# Designing a minibinder for a winged helix-turn-helix protein

How can a small helical binder match a surface that mixes a bulky tryptophan, hydrogen-bonding loops and charges of both signs? That is the problem posed by this site on a winged helix-turn-helix domain-containing protein from Micrococcales. Every structure and outcome here is computed, with no binding experiment behind it.

Target sequence: MAEVQTNPVAWETLLDLAAFDGPRHVRLELAVRDAVATGRLPAGAALPPSRLLAASLGVSRWVVTEVYGRLAAEGILDARTGSGTRVAARVGVAAARPEPQPVAP

Starting binder, 68 residues: MSPEERRRRLEAIIEDAGLPLKSLADIEEYMKTHPPGSGPYRRALRELEKTIRRMKRVLRRLEELEAQ

Each design edits the current lead, initially the starting binder, and is compared with it.

## D26P, E29N, E47M

Q: Are these edits predicted to gain affinity?

A: No, predicted affinity drops sharply. In the lead, binder Asp26 forms a salt bridge with target Arg24 and hydrogen-bonds to target Ser60, while binder Glu29 and Glu47 touch target Pro23 and Trp62, respectively. The variant cannot be placed reliably. Proline may both remove Asp26's bonds and distort the first helix.

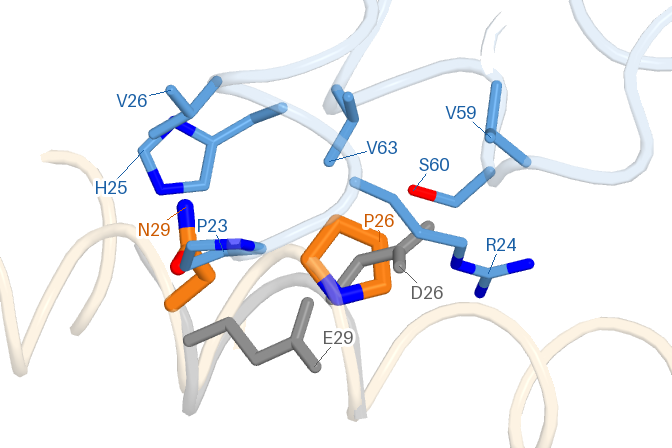
D26P and E29N overlaid on the earlier pose near target Pro23, Arg24 and Ser60, with old side chains gray, new ones orange and target residues blue. Here and below, any dashes link polar atoms that lie close in one sampled model; the description keeps to bonds found in a majority of the models.

## D26S, Y30F, E47R

Q: Is this variant expected to bind worse?

A: Yes, far worse, and its modelled position is uncertain. Serine lacks binder Asp26's charge, phenylalanine lacks the hydroxyl linking binder Tyr30 to target Glu66 and Arg70, and arginine reverses a charge beside target Trp62. Any of these could contribute.

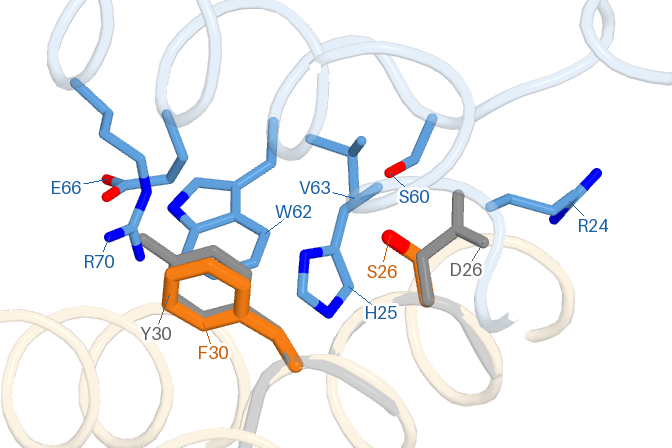
D26S and Y30F overlaid on the earlier pose near target Arg24, Ser60, Glu66 and Arg70.

## K22M, S23T, R54D

Q: What's the verdict on these edits?

A: Favourable: predicted binding improves, and this becomes the current lead. Binder Lys22 touches target Gly58 and Val59, hydrogen-bonding to the glycine's backbone; methionine instead lies against target Val59 and Ser60. A nonpolar chain may suit that loop, though no edit is isolated. Binder position 23 only grazes the target before and after, and position 54 makes no lasting contact.

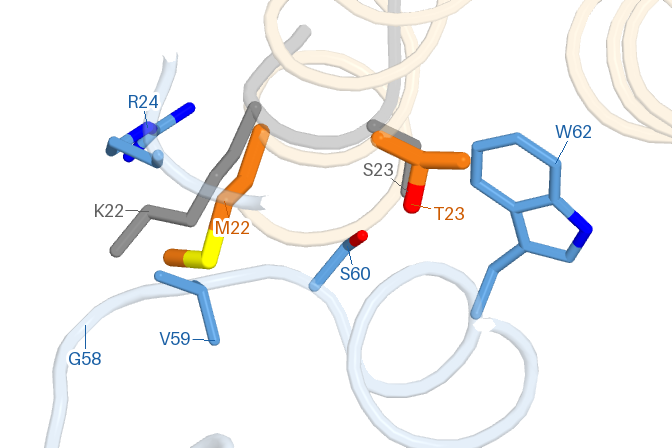
K22M and S23T beside target Gly58, Val59, Ser60 and Trp62.

## T33S, P35L

Q: How does predicted affinity change with these edits?

A: It falls steeply, and no dependable binding arrangement emerges. Binder Thr33 both touches and hydrogen-bonds to target His25, so losing its methyl group may loosen the fit. Binder Pro35 has no persistent target contact but may shape the loop between the helices.

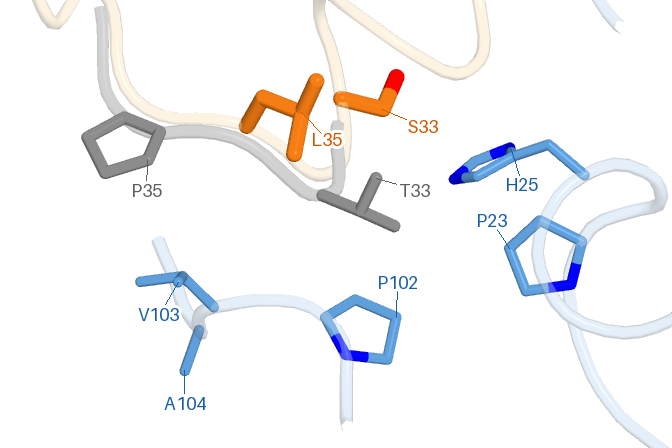
T33S and P35L overlaid on the earlier pose near target Pro23, His25 and Val103.

## P20A, E29D

Q: Are these gain-of-affinity edits in the prediction?

A: Yes, predicted affinity improves greatly, and both carry forward. Binder Glu29 in the lead makes a salt bridge and a backbone hydrogen bond with target Arg24; the shorter aspartate keeps only the contact with target Pro23. The contacts do not explain the gain. Binder position 20 never steadily engages the target, but replacing its proline may stabilize the helix.

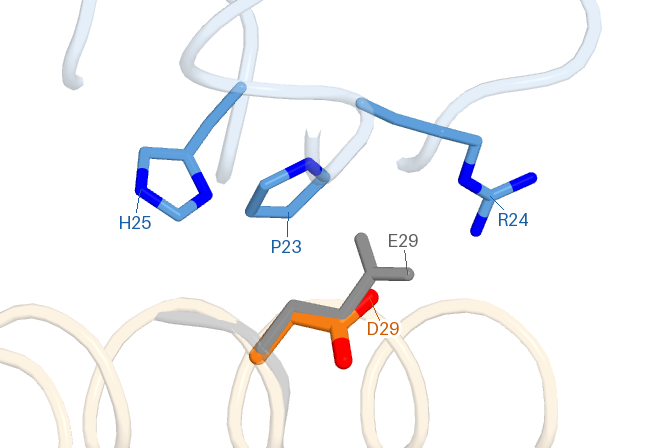
E29D beside target Pro23, Arg24 and His25.

## Y30R, E47M

Q: Is this variant predicted to bind worse?

A: Yes, much worse, with no trustworthy modelled complex. Binder Tyr30 nestles against target His25, Trp62 and Glu66, a space that flexible arginine probably fills poorly. Replacing binder Glu47, beside target Trp62, may add to the loss.

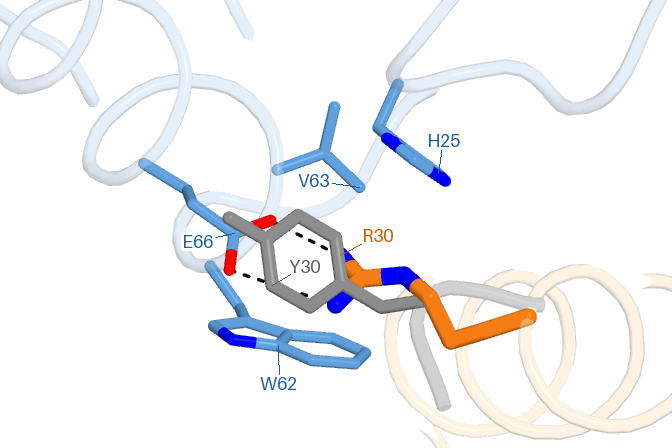
Y30R among target His25, Trp62, Val63 and Glu66.

## M22G, T23D, E47Q

Q: What's the verdict on this combination?

A: Unfavourable, with weaker predicted binding. Glycine gives up binder Met22's contacts with the target loop from Gly58 to Ser60. Binder Asp23 now meets target Ser60, and binder Gln47 stays against target Trp62. However, binder Asp26 loses a hydrogen bond to target Ser60 and its contact with target Val63, suggesting a looser hold on this region.

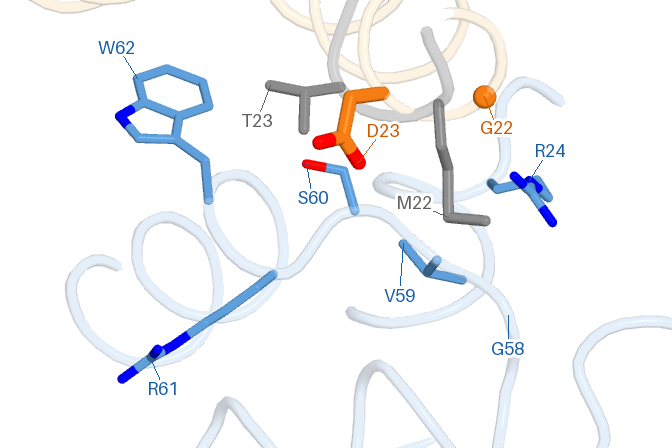
M22G and T23D beside target Gly58, Val59 and Ser60.

## T23D, D26Q, D29W

Q: What happens to predicted affinity with these edits?

A: It plunges, leaving the binder's placement unresolved. Neutral glutamine cannot reproduce binder Asp26's salt bridge with target Arg24. A new charge near target Ser60 and a large ring near target Pro23 may also interfere.

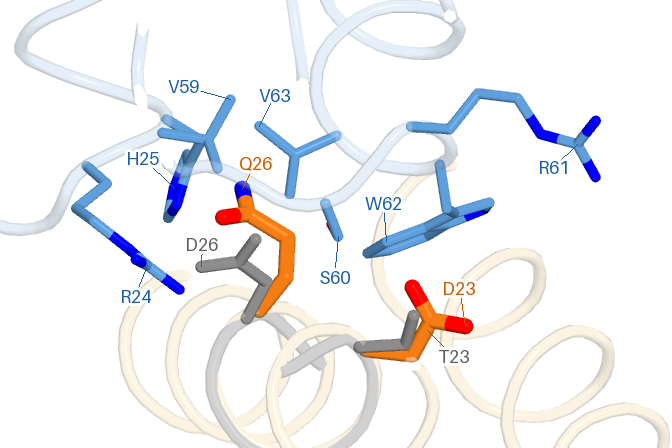
D26Q and T23D overlaid on the earlier pose near target Arg24, Ser60 and Trp62.

## D29L, Y30K, R43H

Q: Should we expect an affinity gain from these edits?

A: No, computed affinity is greatly reduced, and no convincing fit appears. Lysine lacks binder Tyr30's ring, and the shorter, mostly neutral histidine is unlikely to keep binder Arg43's salt bridge with target Glu66. The effect of leucine beside target Pro23 cannot be separated from these.

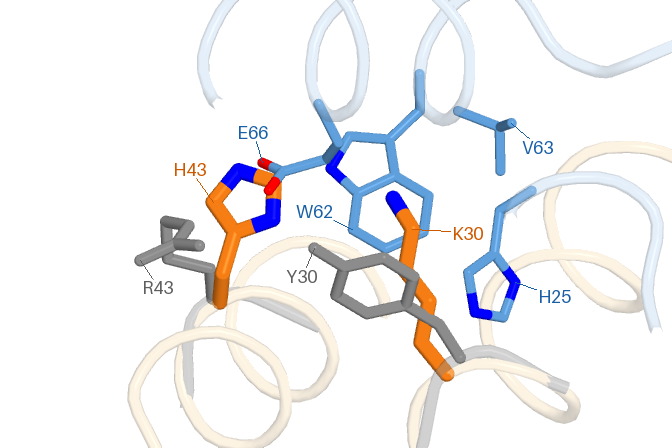
Y30K and R43H overlaid on the earlier pose near target His25, Trp62 and Glu66.

## E47D, V58T

Q: Is this variant expected to bind worse?

A: No, it is predicted to bind better and becomes the current lead. Binder Glu47 simply rests against target Trp62; aspartate adds a hydrogen bond, plausibly because its shorter reach suits the indole NH. Binder Thr23 also settles against that ring, while binder Met22 loses touch with target Gly58. Binder position 58 makes no stable contact either way, though its edit could still contribute.

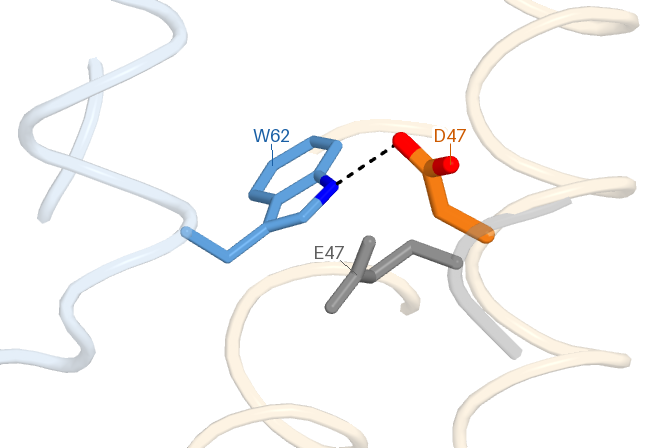
E47D beside target Trp62.

## D26H, D47E

Q: What's the verdict on this pair?

A: Unfavourable, with far weaker predicted binding and no reliable orientation. Glutamate at binder position 47 is tolerated in earlier leads, so suspicion falls mainly on histidine, a poor substitute for binder Asp26's carboxylate between target Arg24 and Ser60.

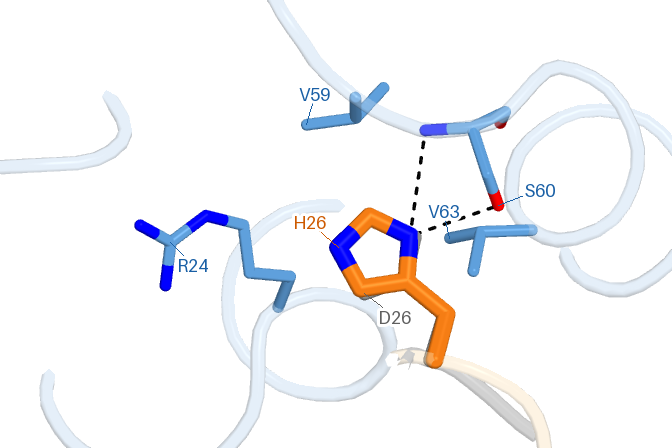
D26H among target Arg24, Val59, Ser60 and Val63.

## T23M, D26Y

Q: How does predicted affinity respond to these edits?

A: It falls heavily, and the complex is poorly defined. Tyrosine removes the negative charge facing target Arg24, while methionine may crowd the spot where binder Thr23 meets target Trp62.

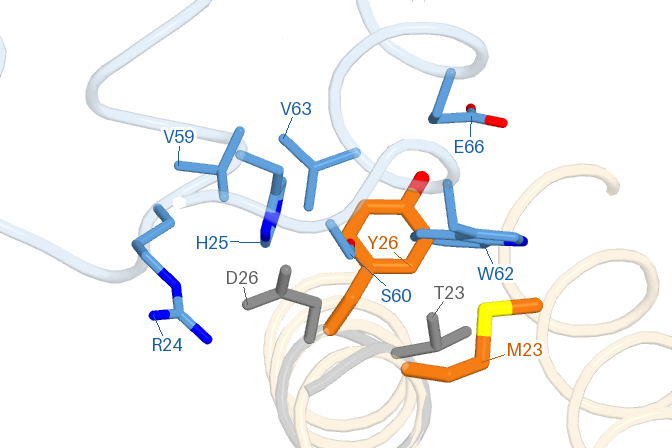
D26Y and T23M overlaid on the earlier pose near target Arg24, Ser60 and Trp62.

## I27K, T33S

Q: Do these edits bring a predicted gain in affinity?

A: No, they bring a large predicted loss. Lysine still touches target Trp62, as binder Ile27 does, but binder Thr23, Ala44 and Asp47 all lose their packing against that ring. A charge here may disrupt the cradle around it. Binder Ser33 keeps threonine's hydrogen bond to target His25 but loses the packing.

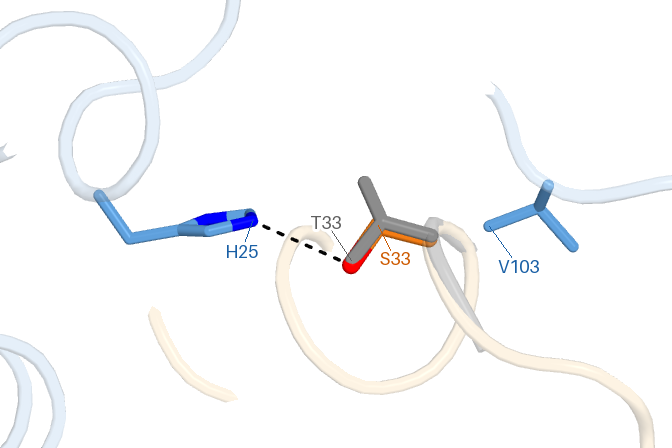
T33S near target His25 and Val103, with the old binder overlaid on the new pose.

## T23V, R43Y

Q: Is this variant predicted to bind worse?

A: Yes, far worse, with no clear modelled placement. Valine preserves binder Thr23's shape beside target Trp62 but lacks its hydroxyl. Tyrosine cannot form binder Arg43's salt bridge with target Glu66, which may be the greater cost.

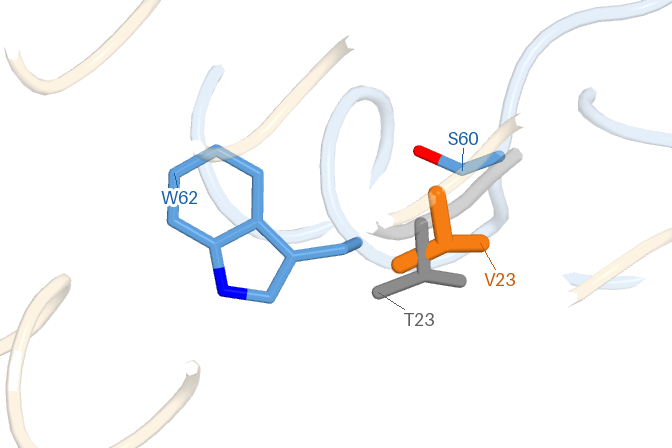
T23V overlaid on the earlier pose near target Ser60 and Trp62.

## M22L, A25Y, T33S

Q: What's the verdict on these three edits?

A: Unfavourable: predicted binding weakens. Binder Leu22 keeps methionine's contacts with target Val59 and Ser60, and binder Tyr25, like alanine, only brushes target Arg24. Binder Ser33 again keeps the hydrogen bond to target His25 without the packing, making the missing methyl a plausible cause.

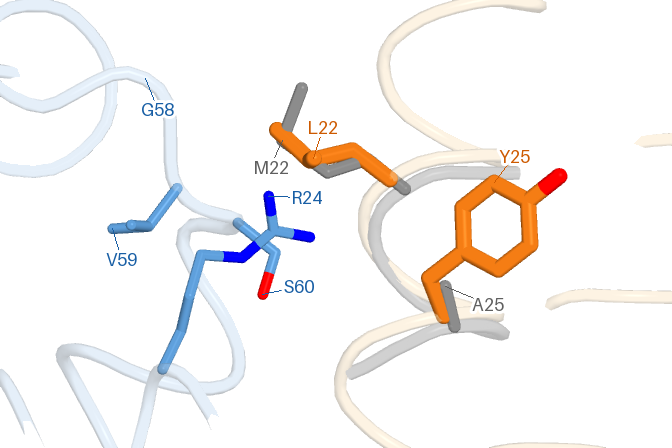
M22L and A25Y near target Arg24, Val59 and Ser60.

## D29N, R43A

Q: What change in predicted affinity follows these edits?

A: Predicted affinity falls sharply. Binder Asn29 touches target Pro23 just as aspartate does, whereas alanine abolishes binder Arg43's salt bridge with target Glu66. That lost charge pair is the likelier explanation.

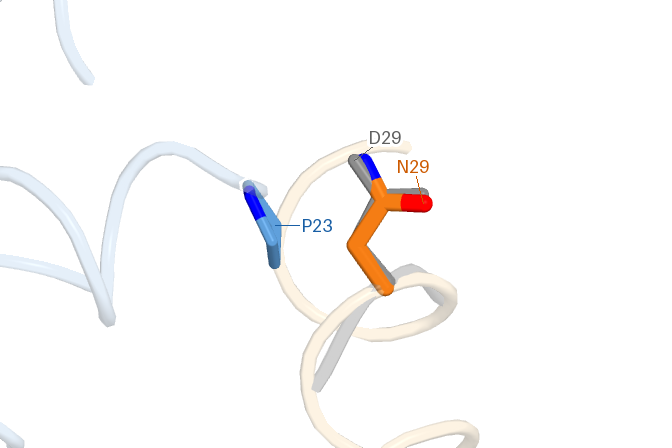
D29N beside target Pro23.

## What this target wants from a binder

The best design carries P20A, K22M, S23T, E29D, E47D, R54D and V58T, and is predicted to bind far better than the start.

Final sequence: MSPEERRRRLEAIIEDAGLALMTLADIEDYMKTHPPGSGPYRRALRDLEKTIRDMKRTLRRLEELEAQ

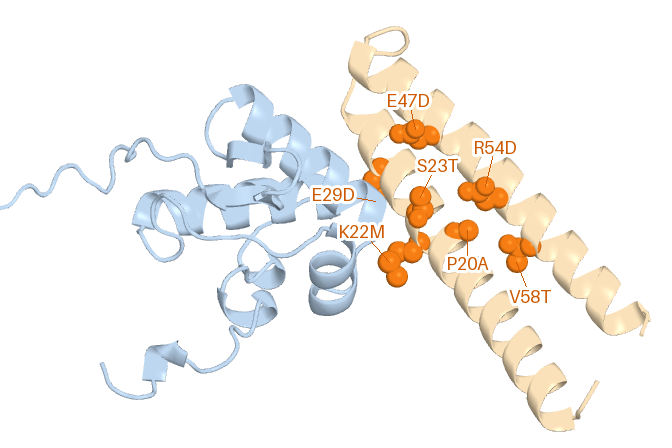
The final complex, with the target pale blue, the binder pale orange and side chains that differ from the start as orange spheres.

The predictions favor surrounding target Trp62 with the binder's nonpolar Ile27 and Ala44, compact Thr23, aromatic Tyr30 and a short hydrogen-bond acceptor, Asp47. They also favor two charge pairs: binder Asp26 with target Arg24, and binder Arg43 with target Glu66. Hydrogen bonds from binder Asp26 to target Ser60, and from binder Tyr30 to target Glu66, accompany them. At the edges, the preferred binder residues are flexible Met22 against target Val59 and Ser60, short Asp29 against target Pro23, and Thr33, which offers target His25 both a hydroxyl and a methyl.

Because the edits come in groups, these preferences are inferences. The predictions argue against replacing binder Asp26, Tyr30 or Arg43, putting lysine at binder position 27, or trimming binder Met22 to glycine or Thr33 to serine.